Side-chain recognition between a nanobody and enamine/imine deaminase

A protein surface that mixes charged and nonpolar groups sets a binder a difficult problem. Covering the nonpolar parts can be favorable, but it also takes water away from the neighboring charges. The site considered here on enamine/imine deaminase is such a surface, built mostly from helices and loops that carry acidic, basic and hydrocarbon side chains.

Target sequence: MKIERHHSQPRLSASVGYGDLIFLSGQTPVSSDDDIRQQTREVLAKIDALLAEAGSDNRHILSAQVWLKTMARDFAGFNEVWVAWMPEGHSPARAAVQAEMARPDILVEVMVTAVRS

Starting nanobody sequence: EVQLVESGGGVVQPGGSLRLSCAASGFTFGPYAVYWYRQAAGIERELIASITASGATYYVDSVKGRFTISRDNSENTMYLQMNSLRAEDTGLYYCAAIFRIVSGREVSFEKYWGQGTLVTVSS

Backbone model:
Amino acid sequence: MKIERHHSQPRLSASVGYGDLIFLSGQTPVSSDDDIRQQTREVLAKIDALLAEAGSDNRHILSAQVWLKTMARDFAGFNEVWVAWMPEGHSPARAAVQAEMARPDILVEVMVTAVRS
Amino acid sequence: EVQLVESGGGVVQPGGSLRLSCAASGFTFGPYAVYWYRQAAGIERELIASITASGATYYVDSVKGRFTISRDNSENTMYLQMNSLRAEDTGLYYCAAIFRIVSGREVSFEKYWGQGTLVTVSS
């Protein structure tokens, strides 16, 4: 099988394909507003766009890794947006943990692996 | 250049209806989510409705059941149908979207806003 790399830069590719598997780089928000619901909507919108380019969608996500800056404060708000976005019956394997983020204004980062639809 | 232009605002009596439109231009490609925000005088803008690339919708409780968001991808236009309007729905209505910007091999995302359309609900 051939490894396909899309939008490659020295540090990362936006997506990597291997057969039917699609690996997205971790996605961070567009805005810096201190609003977990807004930041999560932005992250998920970026994931939607990248999956569509790769021939997939949020019904075909296999796994998701979630990093939150402040779990106690933001886990409920993150999940509200996540559940609203996720099609019924299609939730992936998911881990959500607290981590120090690359910048202090980033509240959430999400990395997904999917399969072509 | 990417532009978002709202239209359809106006003056309407309580209980009336309006349909807002948001037309995108200069957008090159990629699915995107669309957001409608409302800003009442002296208040920060609030998200009231959104539709994802896959068609999933969100509505804030105060408009749920009265407002419907939809989109026409063939015309790059999104709509907000507002029914059973109330005085508290008065405000500036903005559409927003996140577009992917590709420059050479780099991919970035930017959030774009329209300039707003005024909705006034008064007797």

All structures and binding outcomes here are computed predictions, not experimental measurements. Residues are numbered sequentially along each chain, without an antibody numbering scheme, and CDR1, CDR2 and CDR3 are the binder's three variable loops. Each design is made from the running best, initially the starting nanobody, and compared with it.

1. Prediction places F109Y far below the running best. In CDR3, F109 rests against target K46, A49 and L50, whereas the tyrosine variant cannot be placed on the target with confidence. The only addition is a hydroxyl, which suggests that the ring's surroundings offer neither room nor a partner for a polar tip. F109 stays.

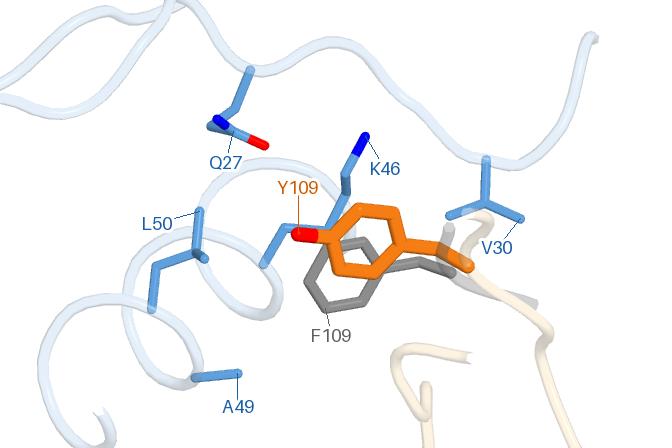
F109Y beside target K46, A49 and L50, with the old side chain in gray, the new one in orange and target residues in blue. Throughout, dashed lines are the polar contacts of just the one model drawn; the text goes by what most predictions agree on, which may be fewer bonds.

2. For R100E, the computed call is far worse. R100 in CDR3 lies against target E53 and forms a salt bridge with it, and after the charge reversal no reliable bound arrangement emerges. Repulsion between neighboring carboxylates is a likely cause, and the mutation is dropped.

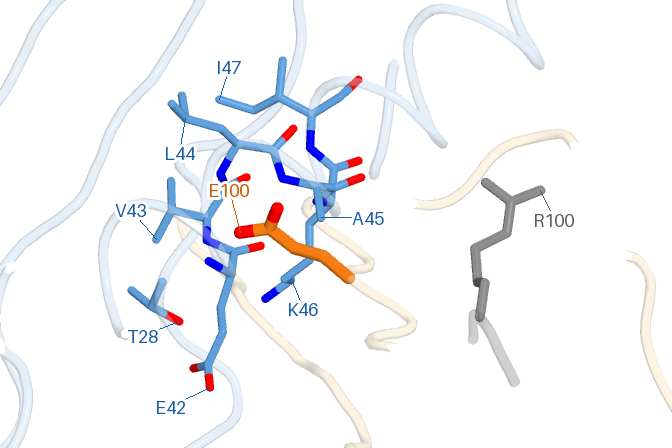
R100E laid onto the earlier design's pose, with target residues including E42, A45 and K46.

3. With R105T, the modelled grip on the target neither tightens nor loosens appreciably. Both arginine and threonine at this CDR3 position only graze the target loop of H7, S8 and Q9. The long, charged side chain apparently contributes little, and the starting design remains the running best.

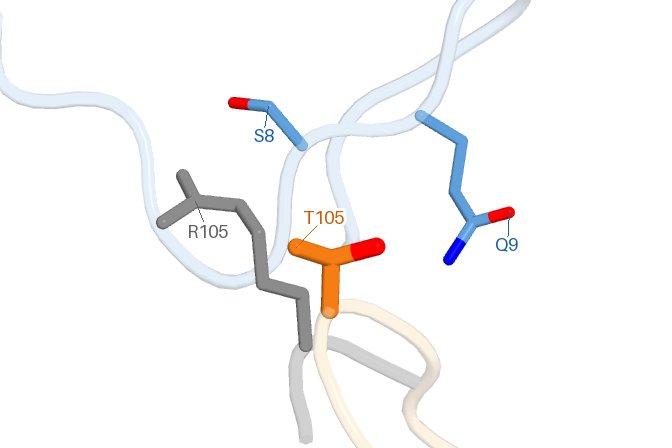
R105T near target S8 and Q9.

4. The P31K variant seems, by prediction, to bind far less strongly than the running best. P31 in CDR1 lightly brushes target D48, A49 and A52, and the lysine variant has no dependable placement. Such slight contacts do not explain so large a loss. Proline may help shape the loop, or lysine may be too long for the space. P31 is retained.

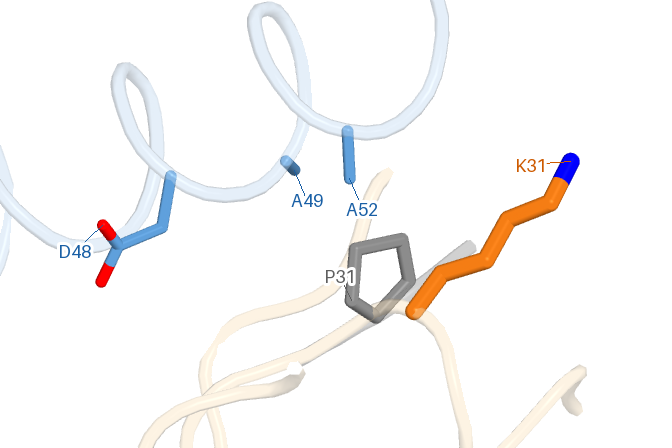
P31K with target D48, A49 and A52.

5. The computed verdict on R100M is beneficial. Methionine gives up the salt bridge to target E53 but still lies against that residue, and it also reaches target L50. Elsewhere in CDR3, V102 now meets target H7, and the backbone of binder R105 forms a hydrogen bond to target Q9. A flexible nonpolar chain seems to suit this position better than an ion pair, so the loss with glutamate probably reflects more than a missing salt bridge. This design becomes the running best.

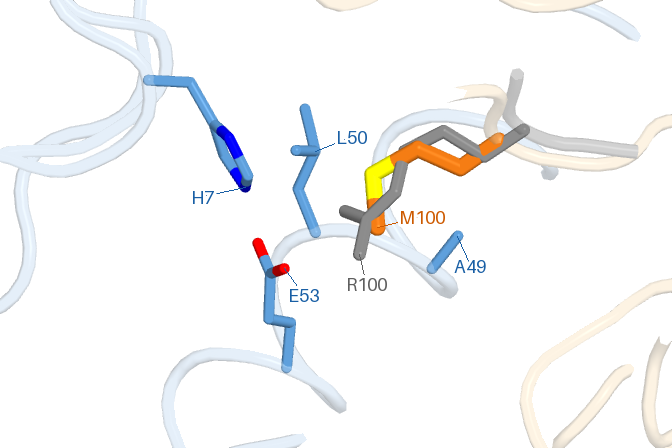
R100M among target H7, A49, L50 and E53.

6. On evaluation, the I98K binder is predicted to bind far more weakly than the running best. I98 in CDR3 sits against target V30 and E42, while the lysine variant yields no trustworthy complex. A nearby glutamate might seem to invite a positive charge, but the cost of burying that charge in place of a branched hydrocarbon probably outweighs any attraction. I98 stays.

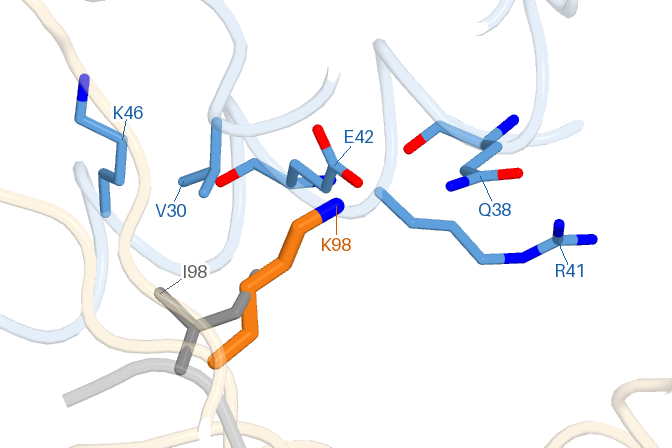
I98K laid onto the earlier design's pose, with target V30, Q38, R41, E42 and K46.

7. Modelling places T52I level with the running best. Threonine in CDR2 leans on target W85, and isoleucine does the same. Both side chains branch at the beta carbon, which may be enough to preserve the contact, and the extra hydrophobicity brings no evident reward. The mutation is not carried forward.

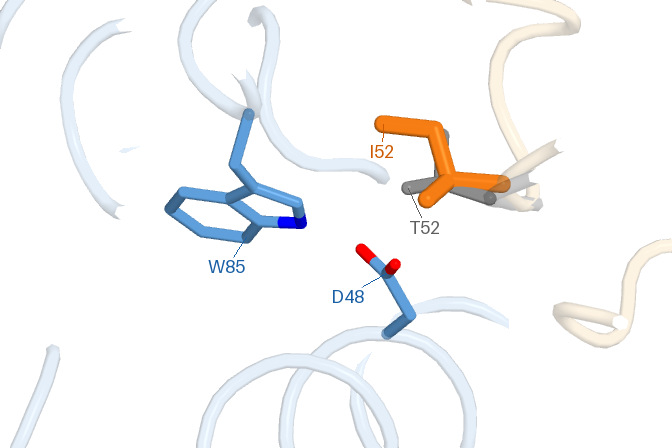
T52I beside target D48 and W85.

8. The predicted call on F109V is far worse. Where phenylalanine covers target K46, A49 and L50, valine leaves the binder without a convincing position. Valine is nonpolar but much shorter, so hydrophobic character alone appears insufficient without the reach and flat face of the ring. F109 is kept.

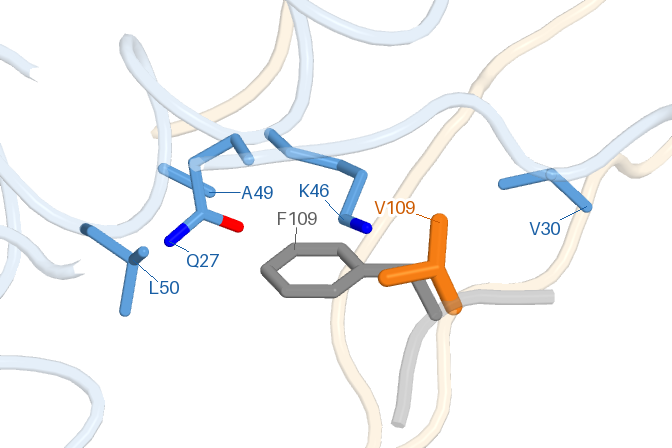
F109V with target Q27, V30, K46, A49 and L50.

9. The predicted grip of the Y58D variant is essentially unchanged. Y58 in CDR2, which rests on target R41 in the starting model, only skims it in the running best. Aspartate makes no lasting target contact despite its complementary charge, while binder Y35 comes to lie against R41. Position 58 looks peripheral, and the running best stands.

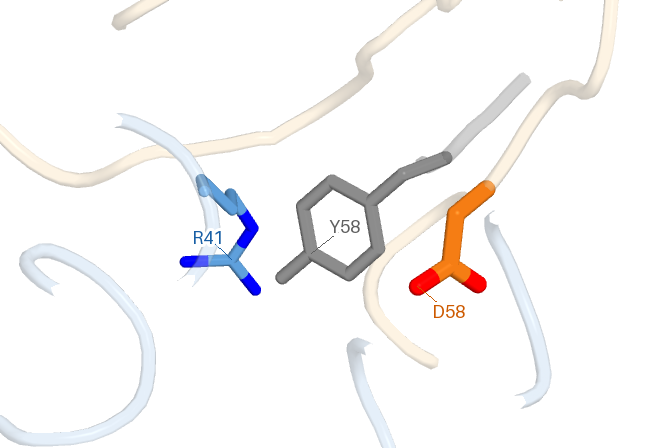
Y58D near target R41.

10. In the models, F109Q appears to bind far less strongly than the running best. The ring that meets target K46, A49 and L50 gives way to a flexible amide, and the placement of the binder becomes uncertain. Glutamine has more reach than valine but is polar. Taken with tyrosine and valine, it suggests that this position needs both the shape and the nonpolar surface of phenylalanine, which stays.

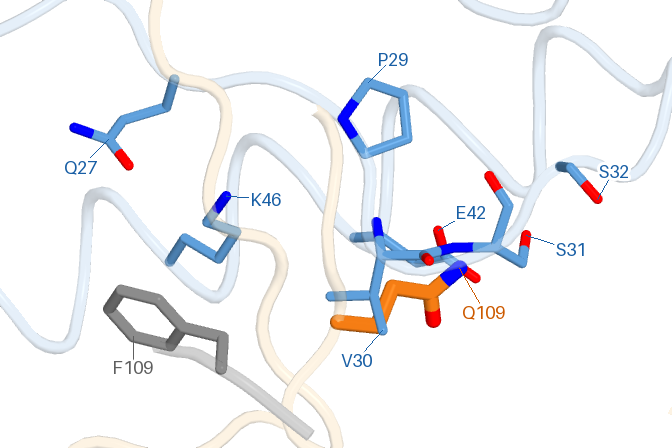
F109Q laid onto the earlier design's pose, with target residues including Q27, V30, E42 and K46.

11. Y58V is judged inconsequential for predicted binding. A glancing contact with target R41 is exchanged for an equally faint one with target A84, and binder Y35 again settles against R41. Aromatic, acidic and small aliphatic side chains thus fare alike here, as expected at the rim of an interface. The running best keeps Y58.

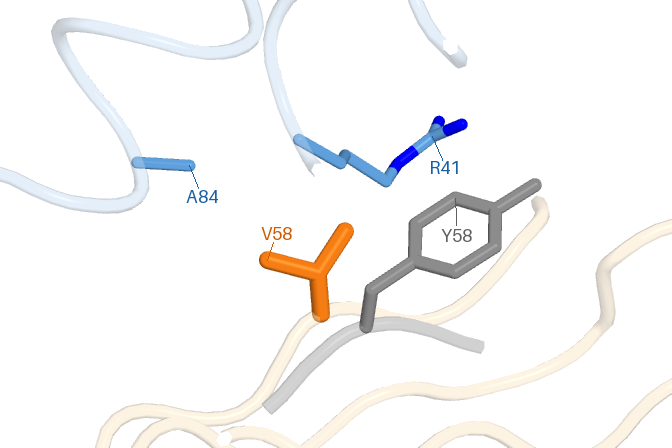
Y58V with target R41 and A84.

12. The V107L binder is computed to bind more strongly than the running best. Valine and leucine at this CDR3 position both press against target H7, while binder F109 loses its contact with target A49. The contacts alone do not explain the gain, although the longer leucine may fit the histidine ring more closely. The running best now carries R100M/V107L.

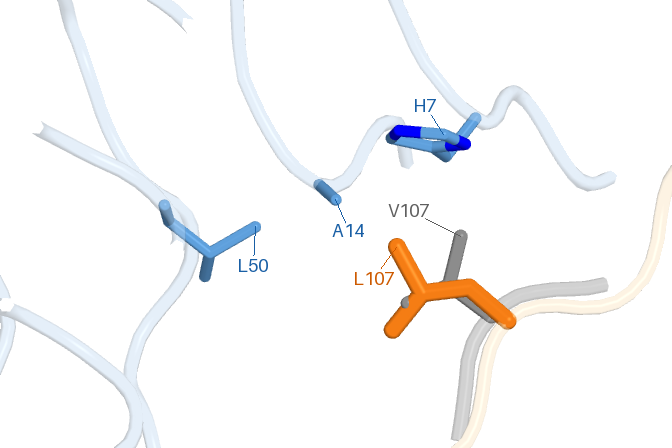
V107L with target H7, A14 and L50.

13. Prediction puts E106G level with the running best. Glutamate in CDR3 hardly reaches target Q9, and the same is true of glycine. The backbone hydrogen bond from binder R105 to Q9 disappears, and binder F109 regains target A49. These shifts may be minor or may offset each other, and the mutation is set aside.

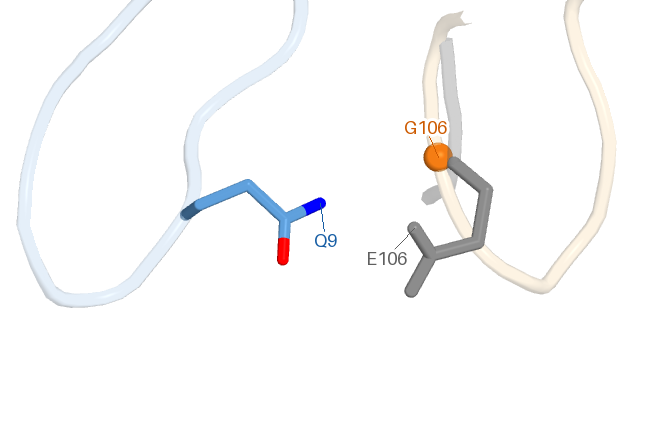
E106G near target Q9.

14. For E106R, the computed call is no real difference. Arginine turns the marginal contact with target Q9 into a hydrogen bond, and binder F109 again recovers target A49. A hydrogen bond in an exposed location largely replaces bonds to water, which could explain why this one adds so little. E106 remains.

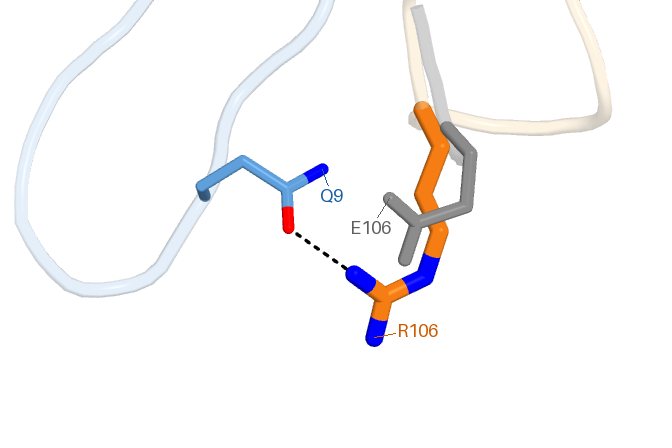
E106R near target Q9.

15. With A56I, the modelled grip loosens. Alanine in CDR2 lies just within reach of target A84 and W85, whereas isoleucine bears directly on W85. The added contact does not account for the loss, though the larger side chain may crowd the loop or shift it unfavorably. A56 is retained.

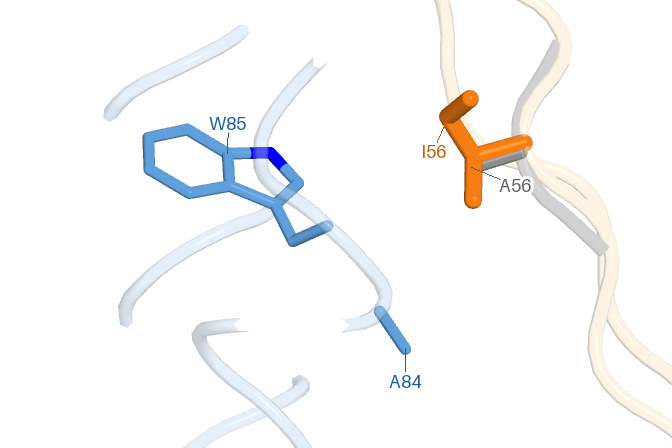
A56I beside target A84 and W85.

16. The Y32N variant seems, by computation, to bind about as strongly as the running best. Y32 in CDR1 lies against target A49, and asparagine keeps no persistent contact with the target. That ring contact therefore appears dispensable, and the running best is unchanged.

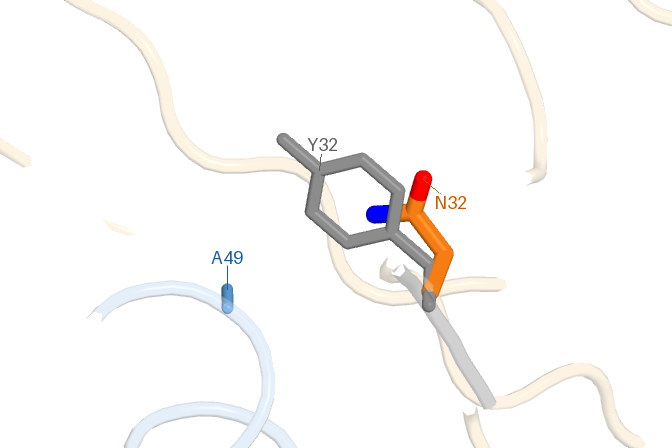
Y32N near target A49.

17. The predicted verdict on I98T is detrimental. Isoleucine fits against target V30 and E42, while threonine retains only a light touch on V30. Threonine preserves the beta branch but is shorter and more polar, so lost nonpolar packing is the likely cost. The penalty is milder than with lysine, and I98 stays.

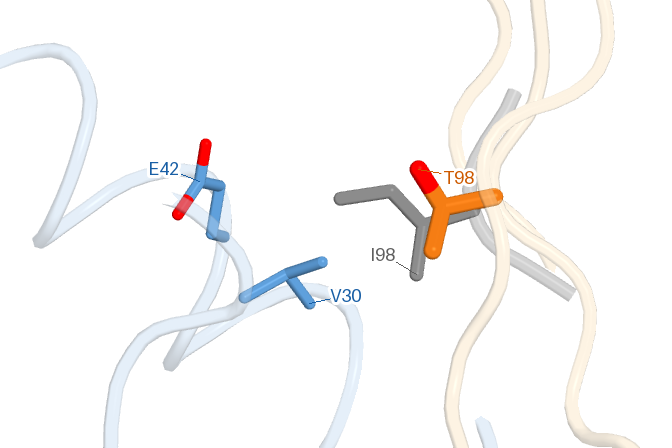
I98T with target V30 and E42.

18. On evaluation, the I98F binder is expected to bind far more weakly than the running best. The ring keeps contact with target V30 but exchanges target E42 for A45 and K46. Binder S54 gains a hydrogen bond to target N58, while framework residue L47 of the binder parts from target R41. These distant changes suggest that the bulky ring shifts the whole nanobody into a poorer fit. The mutation is not kept.

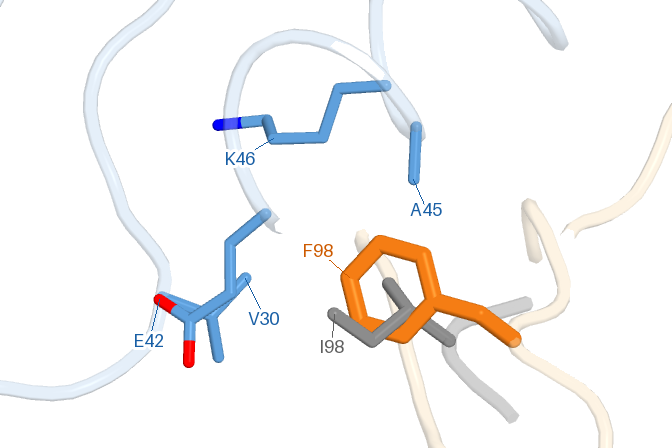
I98F among target V30, E42, A45 and K46.

The best design overall is R100M/V107L. It is predicted to bind far better than the starting nanobody, and its interface is modelled with moderate confidence.

Final sequence: EVQLVESGGGVVQPGGSLRLSCAASGFTFGPYAVYWYRQAAGIERELIASITASGATYYVDSVKGRFTISRDNSENTMYLQMNSLRAEDTGLYYCAAIFMIVSGRELSFEKYWGQGTLVTVSS

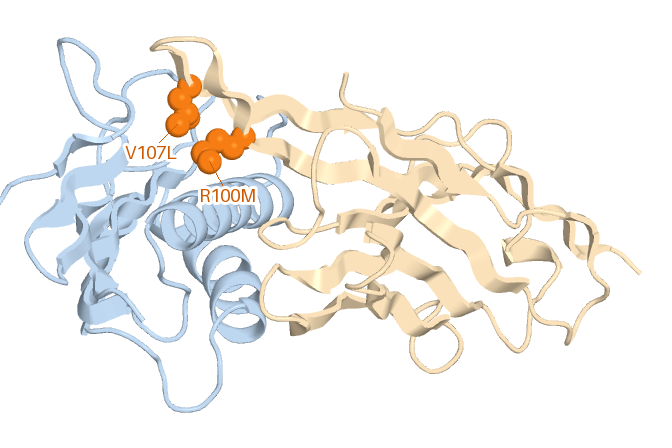
The whole final complex, with the target in pale blue, the binder in pale orange and the side chains of R100M/V107L as orange spheres.

The predictions favor a binder whose CDR3 presents nonpolar side chains of well-matched size, even where the target is charged. Phenylalanine is preferred at binder position 109, against target K46 and L50, and isoleucine at 98, against target V30 and E42. Methionine at 100, over target L50 and E53, does better than a salt-bridging arginine, and leucine at 107 does better than valine beside target H7. Outside CDR3, the models favor keeping binder P31 and the small A56, although each is compared with only one alternative.

The same predictions argue against a polar or smaller side chain at binder position 109, a charged, polar or bulky one at 98, and an acid at 100. Binder positions 32, 52, 58, 105 and 106 tolerate the mutations tried but gain nothing from them. At this site, computed binding appears to depend more on the fit of the central hydrophobic side chains than on added contacts around them.